# Designing a helical minibinder for a VapC-family toxin

The target is a VapC-family toxin, from a type II toxin-antitoxin system of Filimonas effusa. The site combines two kinds of chemistry: acidic side chains that call for positive partners, and greasy patches that call for snug, nonpolar contact. A binder must serve both at once. The complexes here are computer models, and each verdict on binding is read from those models and their interface scores; nothing was measured.

Target sequence: MKKSIPYTRIIWKGMNRIFVIDTVALINYYNIFFHEKDMLSPNVRNAISKCLDRSYDYFKLIIPSVVFVEIYKNFLRSEEMARKFYYEIFIQLKECEDVEIKPIEQEIVSLLLDVDSERTLELHDKIIYASAVQMECTLITNDPKIIKANKRDKFIPEILF

Starting binder, 69 residues: PSPEERYRIARTQAVRQLLRANRPLRDAEGGSPEEARRARARARRLHRRLARRFPDSRAIRRFGERNLQ

Folding the sequences together gives this model.
Amino acid sequence: MKKSIPYTRIIWKGMNRIFVIDTVALINYYNIFFHEKDMLSPNVRNAISKCLDRSYDYFKLIIPSVVFVEIYKNFLRSEEMARKFYYEIFIQLKECEDVEIKPIEQEIVSLLLDVDSERTLELHDKIIYASAVQMECTLITNDPKIIKANKRDKFIPEILF
Amino acid sequence: PSPEERYRIARTQAVRQLLRANRPLRDAEGGSPEEARRARARARRLHRRLARRFPDSRAIRRFGERNLQ
């Protein structure tokens, strides 16, 4: 199985499925841990599962690092819960070969100047959206504000949920 | 930087140019037909150049398909 970068991009046009995921979608995927409803479509849930299962080629998940900051801020109510999240979920994602925890690079900072020029998104959502733009990946989100910003920016990433 | 990183940086800069070109296109929607023609002509020239440099870019292709036909 190849994780090689240049060929993956070329094959990408017809065969590879690479996804950037937002915070709510990741929470929904781990609905049991968070005591939340799973509102993901069956096809999207299956695609995420294939990204996490090393037996599937051509499925990759990109998690912008800001997603974990938002989870810590808004969804982890105690230090005990935060430690459980770290060891039960974060470590598992970090060790998954087909998962990339994506940092906020210089290209993301520069993209913030040009995506969502009407400034409708909160900063963490803007960073998530910009990550999908940079990587030219499908963005897994149901956030109406992100969907509207993408429409104004002329539908650069594809949206699924 | 690696060749892959240099490619990604350059591609991102191209997408930013297209995003910046979006404002004149939107402004021309409320303007005269001649202003709209000029804005589209400028955007088509930019898109043609960027599509040639980045033939594999889905973002650049989608921008052309959605906005410049």

The acidic side is formed by the target's Glu107, Asp114, Glu136, Asp153 and Glu158, the greasy side by its Leu111, Val115, Phe155 and Ile156. The binder meets them with helix 1, helix 3 and the loop just before helix 3. Each mutant below is compared with the parent sequence, the best design so far.

1. Problem: Ser57 of the binder sits in the loop before helix 3 and hydrogen-bonds to the target's Glu136. Assume Ser57Lys were introduced. Is binding to the target predicted to drop?
Solution: Yes, and by a wide margin. The model offers no reliable placement for Lys57, so its contacts can't be read. Lysine's charge should suit Glu136, so size is the likelier trouble: the loop may have little room for a long side chain. The parent sequence stays.

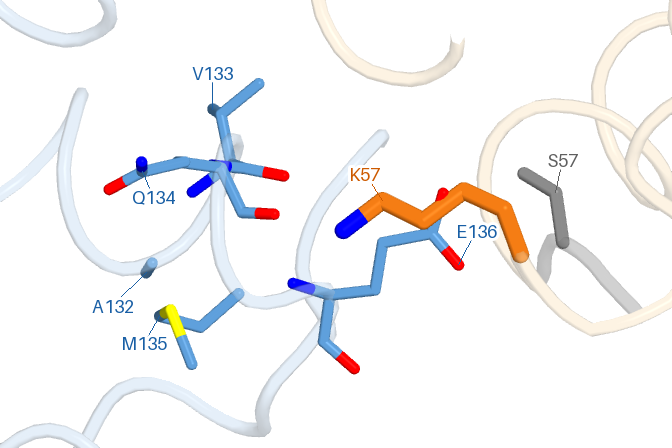
Ser57Lys in close-up, laid onto the parent's pose, with the old side chain in gray, the new one in orange and the target's Ala132, Val133, Gln134, Met135 and Glu136 in blue. Here and below, any dashes link polar atoms that lie close in one sampled model; only those that persist from model to model count as bonds in the text.

2. Problem: On helix 1, Thr12 packs against the target's Glu107 and Leu111, while Asn22 hydrogen-bonds to the backbone of Arg152 and packs on Lys154. Does Thr12His/Asn22Trp impair binding of this binder to the target?
Solution: Yes, binding is predicted to be badly impaired. Neither new side chain can be placed with confidence. Both are much bulkier than the originals and may not fit, but the mutant can't say which edit does the harm. The parent sequence is unchanged.

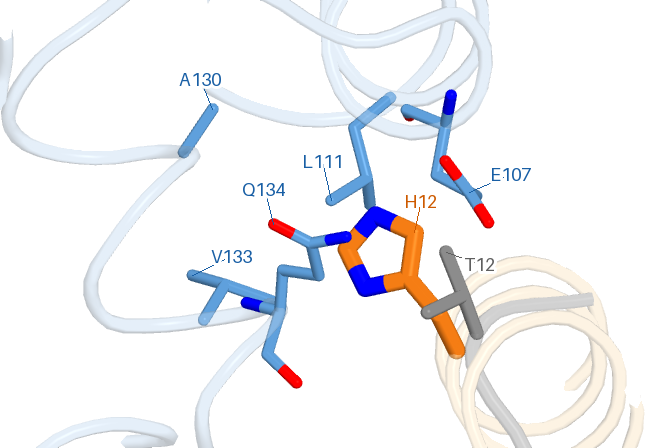
Thr12His in close-up, laid onto the parent's pose, with the target's Glu107, Leu111, Ala130, Val133 and Gln134.

3. Problem: Arg20, on helix 1, packs on the target's Asp114 and forms a salt bridge with it. Tyr7, near the start of that helix, has no lasting contact with the target. Does Tyr7Phe/Arg20Phe undermine what the parent sequence already does well?
Solution: Yes, the prediction is weaker binding. Phe20 loses its hold on Asp114, and Phe7 touches the target no more than Tyr7 did. The binder's Arg23 picks up a salt bridge with Asp114 and Arg62 packs on Glu158, without making up the deficit. An uncharged ring cannot replace arginine's charge, a likely part of the loss. The parent sequence stands.

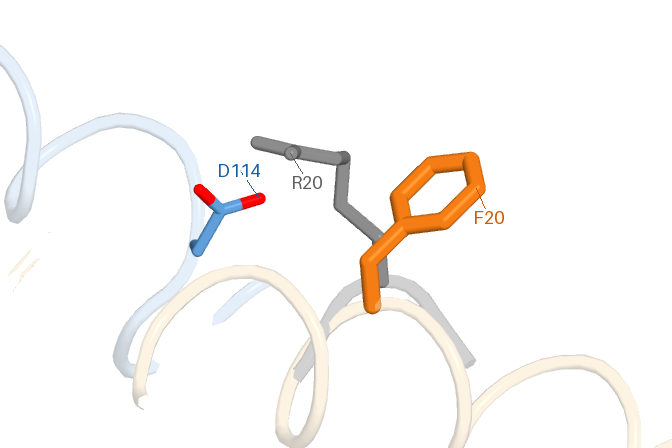
Arg20Phe in close-up, with the target's Asp114.

4. Problem: Now Arg20 changes by itself, to a branched, greasy residue. Its packing and salt bridge with the target's Asp114 are at stake. Would you keep the Arg20Ile variant or drop it?
Solution: Drop it; binding is predicted to suffer. Ile20 has no lasting contact with the target, and although Arg23 again reaches Asp114, the mutant still falls short. With only one edit, the loss belongs to position 20, probably because isoleucine has no charge to offer an acid. The parent sequence is kept.

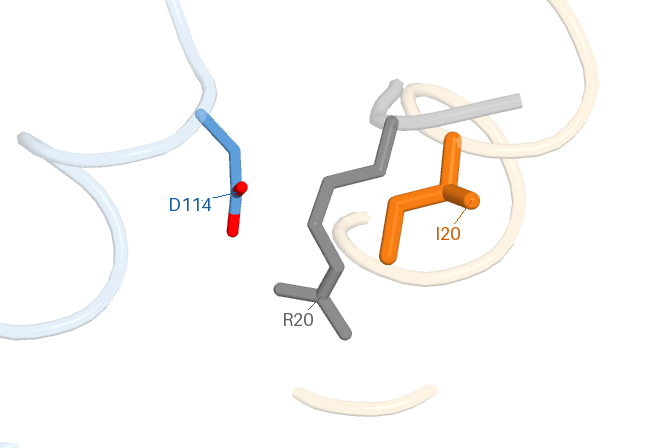
Arg20Ile in close-up, with the target's Asp114.

5. Problem: Arg16 sits one helical turn before Arg20. It forms a salt bridge with the target's Asp114, hydrogen-bonds to the backbone of Ser110, and packs on Ser110, Leu111 and Asp114. Arg20 also pairs with Asp114. Would Arg16Tyr/Arg20Tyr strengthen how the binder grips the target?
Solution: No, the grip is predicted to weaken. The binder settles in a different pose, where Tyr16 packs on the target's Ile18, Lys60, Ile62 and Met135, and Tyr20 only grazes Glu100. Removing both positive charges facing Asp114 may have cost the original pose its anchor, though the two edits can't be separated. The parent sequence remains.

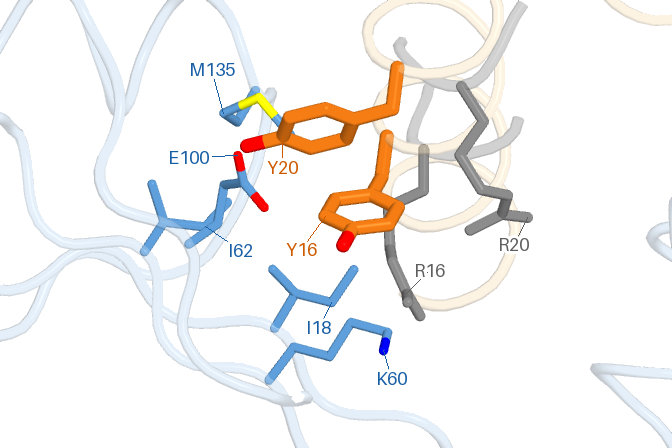
Arg16Tyr/Arg20Tyr in close-up, the old binder laid onto the new pose, with the target's Ile18, Lys60, Ile62, Glu100 and Met135.

6. Problem: Asp56, in the loop beside Ser57, comes only marginally close to the target's Glu136. Assume Asp56Glu were introduced, one carbon longer with the same charge. Is binding to the target predicted to drop?
Solution: No, it's predicted to rise. Glu56 has the same marginal contact with Glu136, so the contacts don't explain the gain. Asp56Glu is carried forward into the parent sequence.

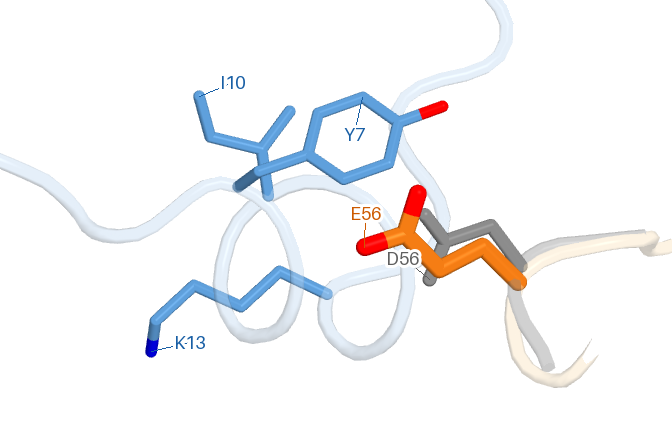
Asp56Glu in close-up, with the target's Tyr7, Ile10 and Lys13.

7. Problem: Arg11, on helix 1, forms a salt bridge with the target's Glu136, packs on it, and hydrogen-bonds to the backbone of Gln134. Its neighbor Thr12 packs on Leu111. Does Arg11Asn/Thr12Met impair binding of this binder to the target?
Solution: Yes, severely, by prediction. Met12 gains surface, packing on the target's Glu107, Leu111 and Gln134, but Asn11 keeps only a hydrogen bond to Glu136. Elsewhere some contacts appear, such as Phe63 on Ile156, and others go, such as Ile9 on Glu107. Neutral asparagine cannot form arginine's salt bridge, which may outweigh the added packing. The parent sequence stays.

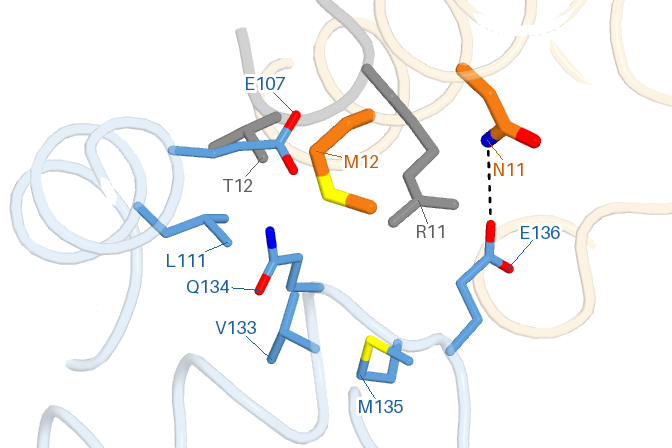
Arg11Asn/Thr12Met in close-up, with the target's Glu107, Leu111, Val133, Gln134, Met135 and Glu136.

8. Problem: Thr12 packs on the target's Leu111, and Arg61, on helix 3, only brushes Trp12 of the target. Does Thr12Gly/Arg61Phe undermine what the parent sequence already does well?
Solution: Yes, heavily, the model predicts. No trustworthy position emerges for either new residue. Glycine has no side chain to pack and tends to loosen helices, a plausible contributor, but the share owed to Arg61Phe is unknown. The mutant is set aside.

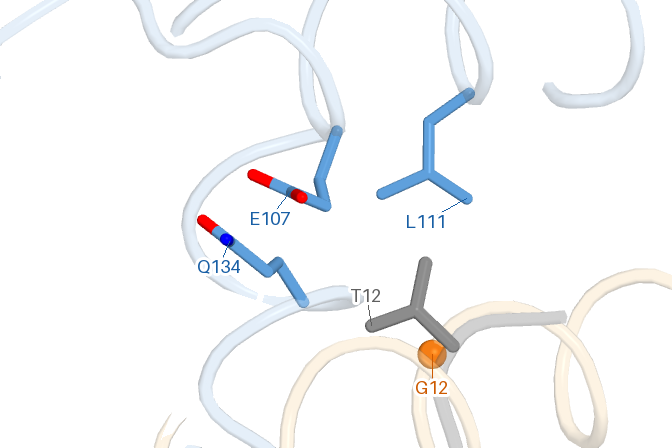
Thr12Gly in close-up, laid onto the parent's pose, with the target's Glu107, Leu111 and Gln134.

9. Problem: Arg11 returns, with its salt bridge to the target's Glu136 and its hydrogen bond to the backbone of Gln134. Arg61 has only its faint touch on the target's Trp12. Would you keep the Arg11Glu/Arg61Ile variant or drop it?
Solution: Drop it; binding is predicted to suffer greatly. The new side chains have no dependable placement. Arg11Glu would set a negative charge where a positive one faced Glu136, so repulsion is a reasonable suspect, though Arg61Ile came along too. The parent sequence holds.

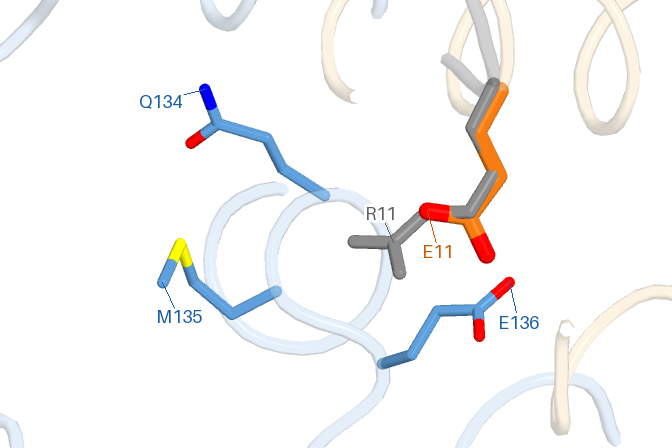
Arg11Glu in close-up, laid onto the parent's pose, with the target's Gln134, Met135 and Glu136.

10. Problem: Back in the loop, Ser57 still hydrogen-bonds to the target's Glu136. Would Ser57Ile strengthen how the binder grips the target?
Solution: No, the grip is predicted to weaken sharply. Ile57 can't be placed reliably. Isoleucine is bulkier than serine and cannot hydrogen-bond through its side chain, and either could matter. The parent sequence is retained.

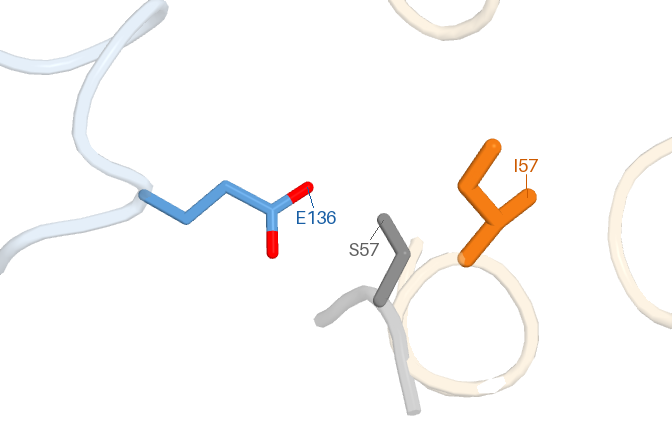
Ser57Ile in close-up, laid onto the parent's pose, with the target's Glu136.

11. Problem: Asn22, on helix 1, hydrogen-bonds to the backbone of the target's Arg152 and packs on Lys154. Ala59, on helix 3, packs on Glu136. Assume Asn22Gln/Ala59Asn were introduced. Is binding to the target predicted to drop?
Solution: No, it's predicted to rise. Gln22 hydrogen-bonds to the backbone of Asp153 and packs on Phe155. Asn59 hydrogen-bonds to Glu136 and to the backbone of Val133, and packs on Glu136, Phe155 and Ile156. Arg26 loses its salt bridge with Glu118. Asparagine's polar amide can make bonds that alanine cannot, a likely help, but the edits aren't separated. Both join the parent sequence.

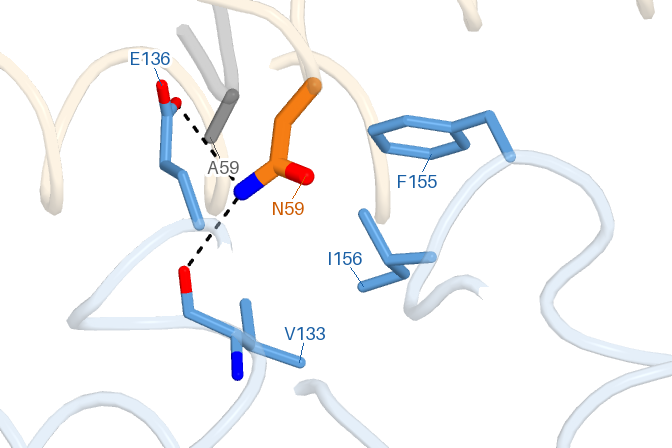
Ala59Asn in close-up, with the target's Val133, Glu136, Phe155 and Ile156.

12. Problem: Arg16 and Arg20 both form salt bridges with the target's Asp114, and Arg16 also bonds to the backbone of Ser110. Does Arg16Glu/Arg20Gln impair binding of this binder to the target?
Solution: Yes, the predicted loss is large. Glu16 finds hydrogen bonds to Ser110 and the backbone of Leu111 but lies near Asp114, while Gln20 barely meets that acid. The pose shifts. Like charges repel, which probably contributes, though the edits came together. The parent sequence stands.

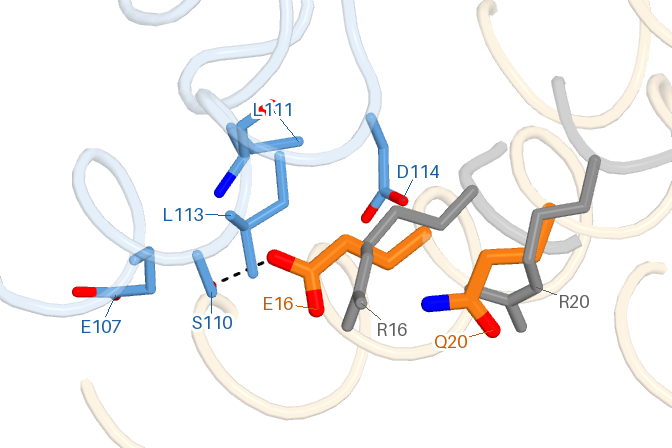
Arg16Glu/Arg20Gln in close-up, with the target's Glu107, Ser110, Leu111, Leu113 and Asp114.

13. Problem: Asn59 now hydrogen-bonds to the target's Glu136 and the backbone of Val133, and packs on Glu136, Phe155 and Ile156. Does Asn59Thr undermine what the parent sequence already does well?
Solution: Yes, binding is predicted to weaken. Thr59 still hydrogen-bonds to Glu136 and packs on Phe155, but loses Val133 and Ile156, and Arg58 loses its salt bridge with Glu158. Threonine lacks asparagine's amide, which may be why it satisfies fewer partners. Asn59 stays.

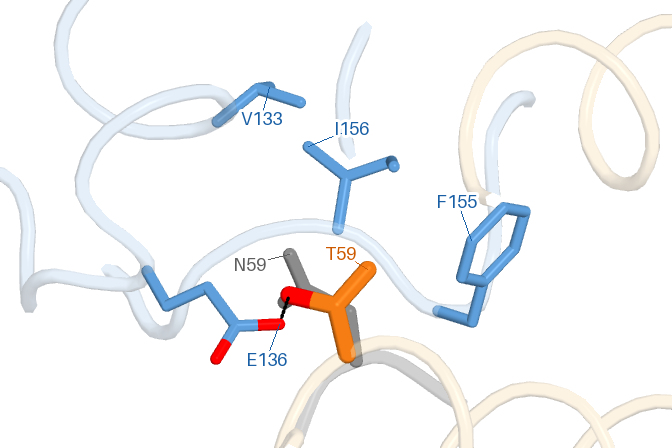
Asn59Thr in close-up, with the target's Val133, Glu136, Phe155 and Ile156.

14. Problem: Asn59 keeps the bonds just described, and Arg62, one turn along helix 3, hydrogen-bonds to the backbone of the target's Phe155 and packs on Phe155 and Glu158. Would you keep the Asn59Leu/Arg62Leu variant or drop it?
Solution: Drop it; a large loss of binding is predicted. The model gives no secure view of either leucine. Leucine's side chain cannot hydrogen-bond, so the polar contacts at both positions would go, a probable cause that can't be divided between them. The parent sequence is unchanged.

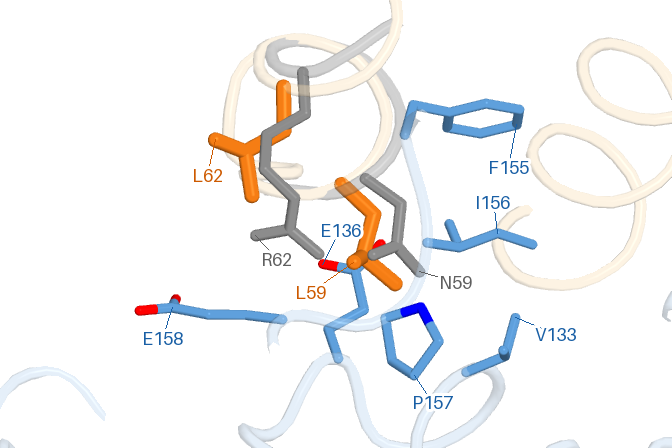
Asn59Leu/Arg62Leu in close-up, laid onto the parent's pose, with the target's Val133, Glu136, Phe155, Ile156, Pro157 and Glu158.

15. Problem: Val15, on helix 1, packs on the target's Phe155, and Ser57 hydrogen-bonds to Glu136. Would Val15Ala/Ser57Thr strengthen how the binder grips the target?
Solution: No, it is predicted to be far weaker. Ala15 only skims Val133 and Phe155, and Thr57 packs on Glu136 without the hydrogen bond. Arg58 gains packing on Glu136. Alanine's smaller surface may leave Phe155 poorly covered, but the blame can't be split. The parent sequence remains.

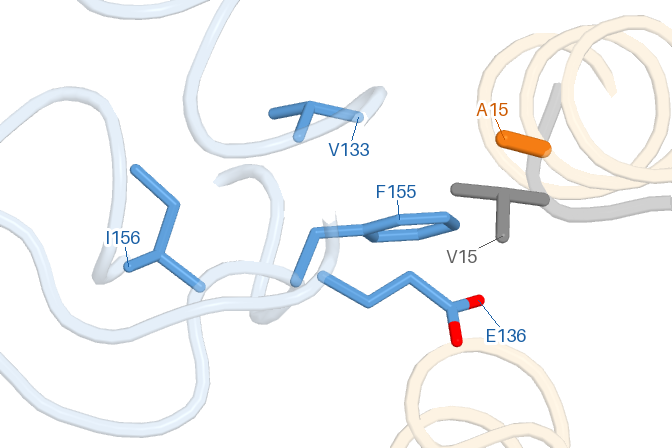
Val15Ala in close-up, with the target's Val133, Glu136, Phe155 and Ile156.

16. Problem: Arg23, on helix 1, barely reaches the target's Ser117, while Ser57 holds its hydrogen bond to Glu136. Assume Arg23Lys/Ser57Ile were introduced. Is binding to the target predicted to drop?
Solution: Yes, steeply. Neither new residue has a placement worth interpreting. Ser57Ile was just as unfavorable alone, so it may account for much of this, and Arg23Lys remains unjudged. The parent sequence is kept.

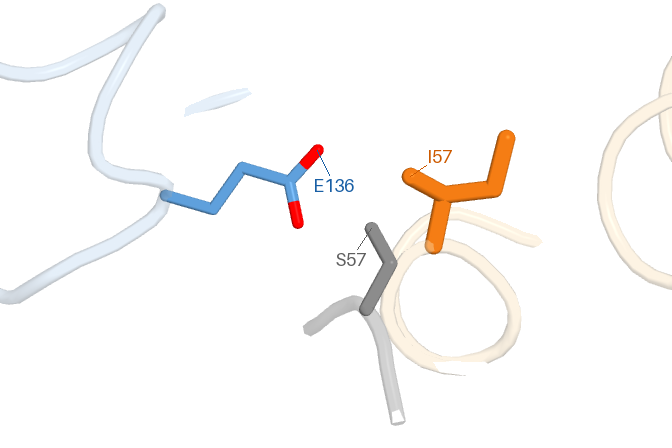
Ser57Ile in close-up, with the target's Glu136.

17. Problem: Ile9, on helix 1, packs on the target's Glu107. Glu56, the earlier loop edit, only grazes the target's Tyr7 and Glu136. Does Ile9Phe/Glu56Asp, which restores the starting residue at 56, impair binding of this binder to the target?
Solution: No, it is predicted to improve binding. Phe9 packs on both Gln106 and Glu107, and Gln13 gains a hydrogen bond to Ser110, while Asn59 loses its packing on Phe155. Phenylalanine's larger surface may help, but the edits aren't separated. Both are carried forward.

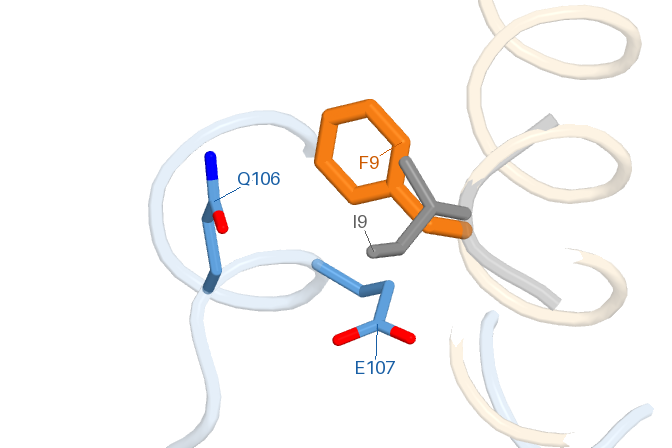
Ile9Phe in close-up, with the target's Gln106 and Glu107.

The best design overall is this last one, predicted to bind far better than the start. It differs from it by Ile9Phe, Asn22Gln and Ala59Asn.

Final design: PSPEERYRFARTQAVRQLLRAQRPLRDAEGGSPEEARRARARARRLHRRLARRFPDSRNIRRFGERNLQ

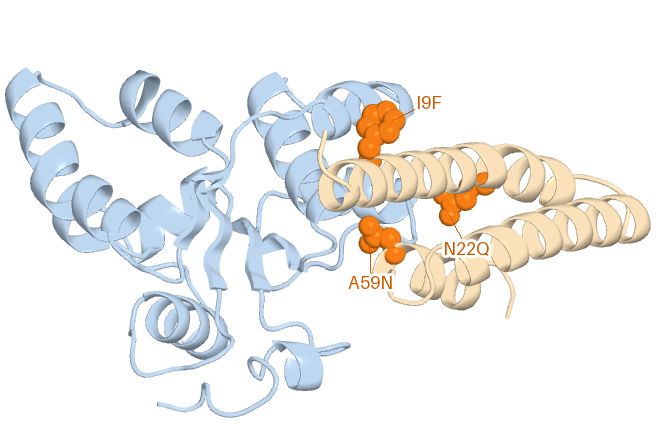
The whole final complex, target in pale blue and binder in pale orange, with the side chains that differ from the start as orange spheres.

What does this target want from a binder? The predictions favor positive charge on helix 1 facing its acids. Arg20 opposite Asp114 has the clearest support, since replacing it alone weakens predicted binding. Arg16, at the same acid, and Arg11, at Glu136, look equally worth keeping, but were only changed in pairs.

Position 57 favors a small serine: lysine and isoleucine each fail there alone, and threonine fares badly alongside another edit. Position 59 favors asparagine over threonine; its advantage over alanine rests on a paired edit. Arg62 probably deserves its place on Phe155 and Glu158.

Among the packing positions, Thr12 and Val15 are best left alone, though each was tested only in company. Phenylalanine at 9 and glutamine at 22 look promising with the same doubt. Position 56 stays unsettled, as glutamate helped alone and aspartate returned within a better pair.

The things to avoid are negative or neutral residues opposite Asp114 and Glu136, bulk at position 57, and trading helix 3's polar contacts for grease.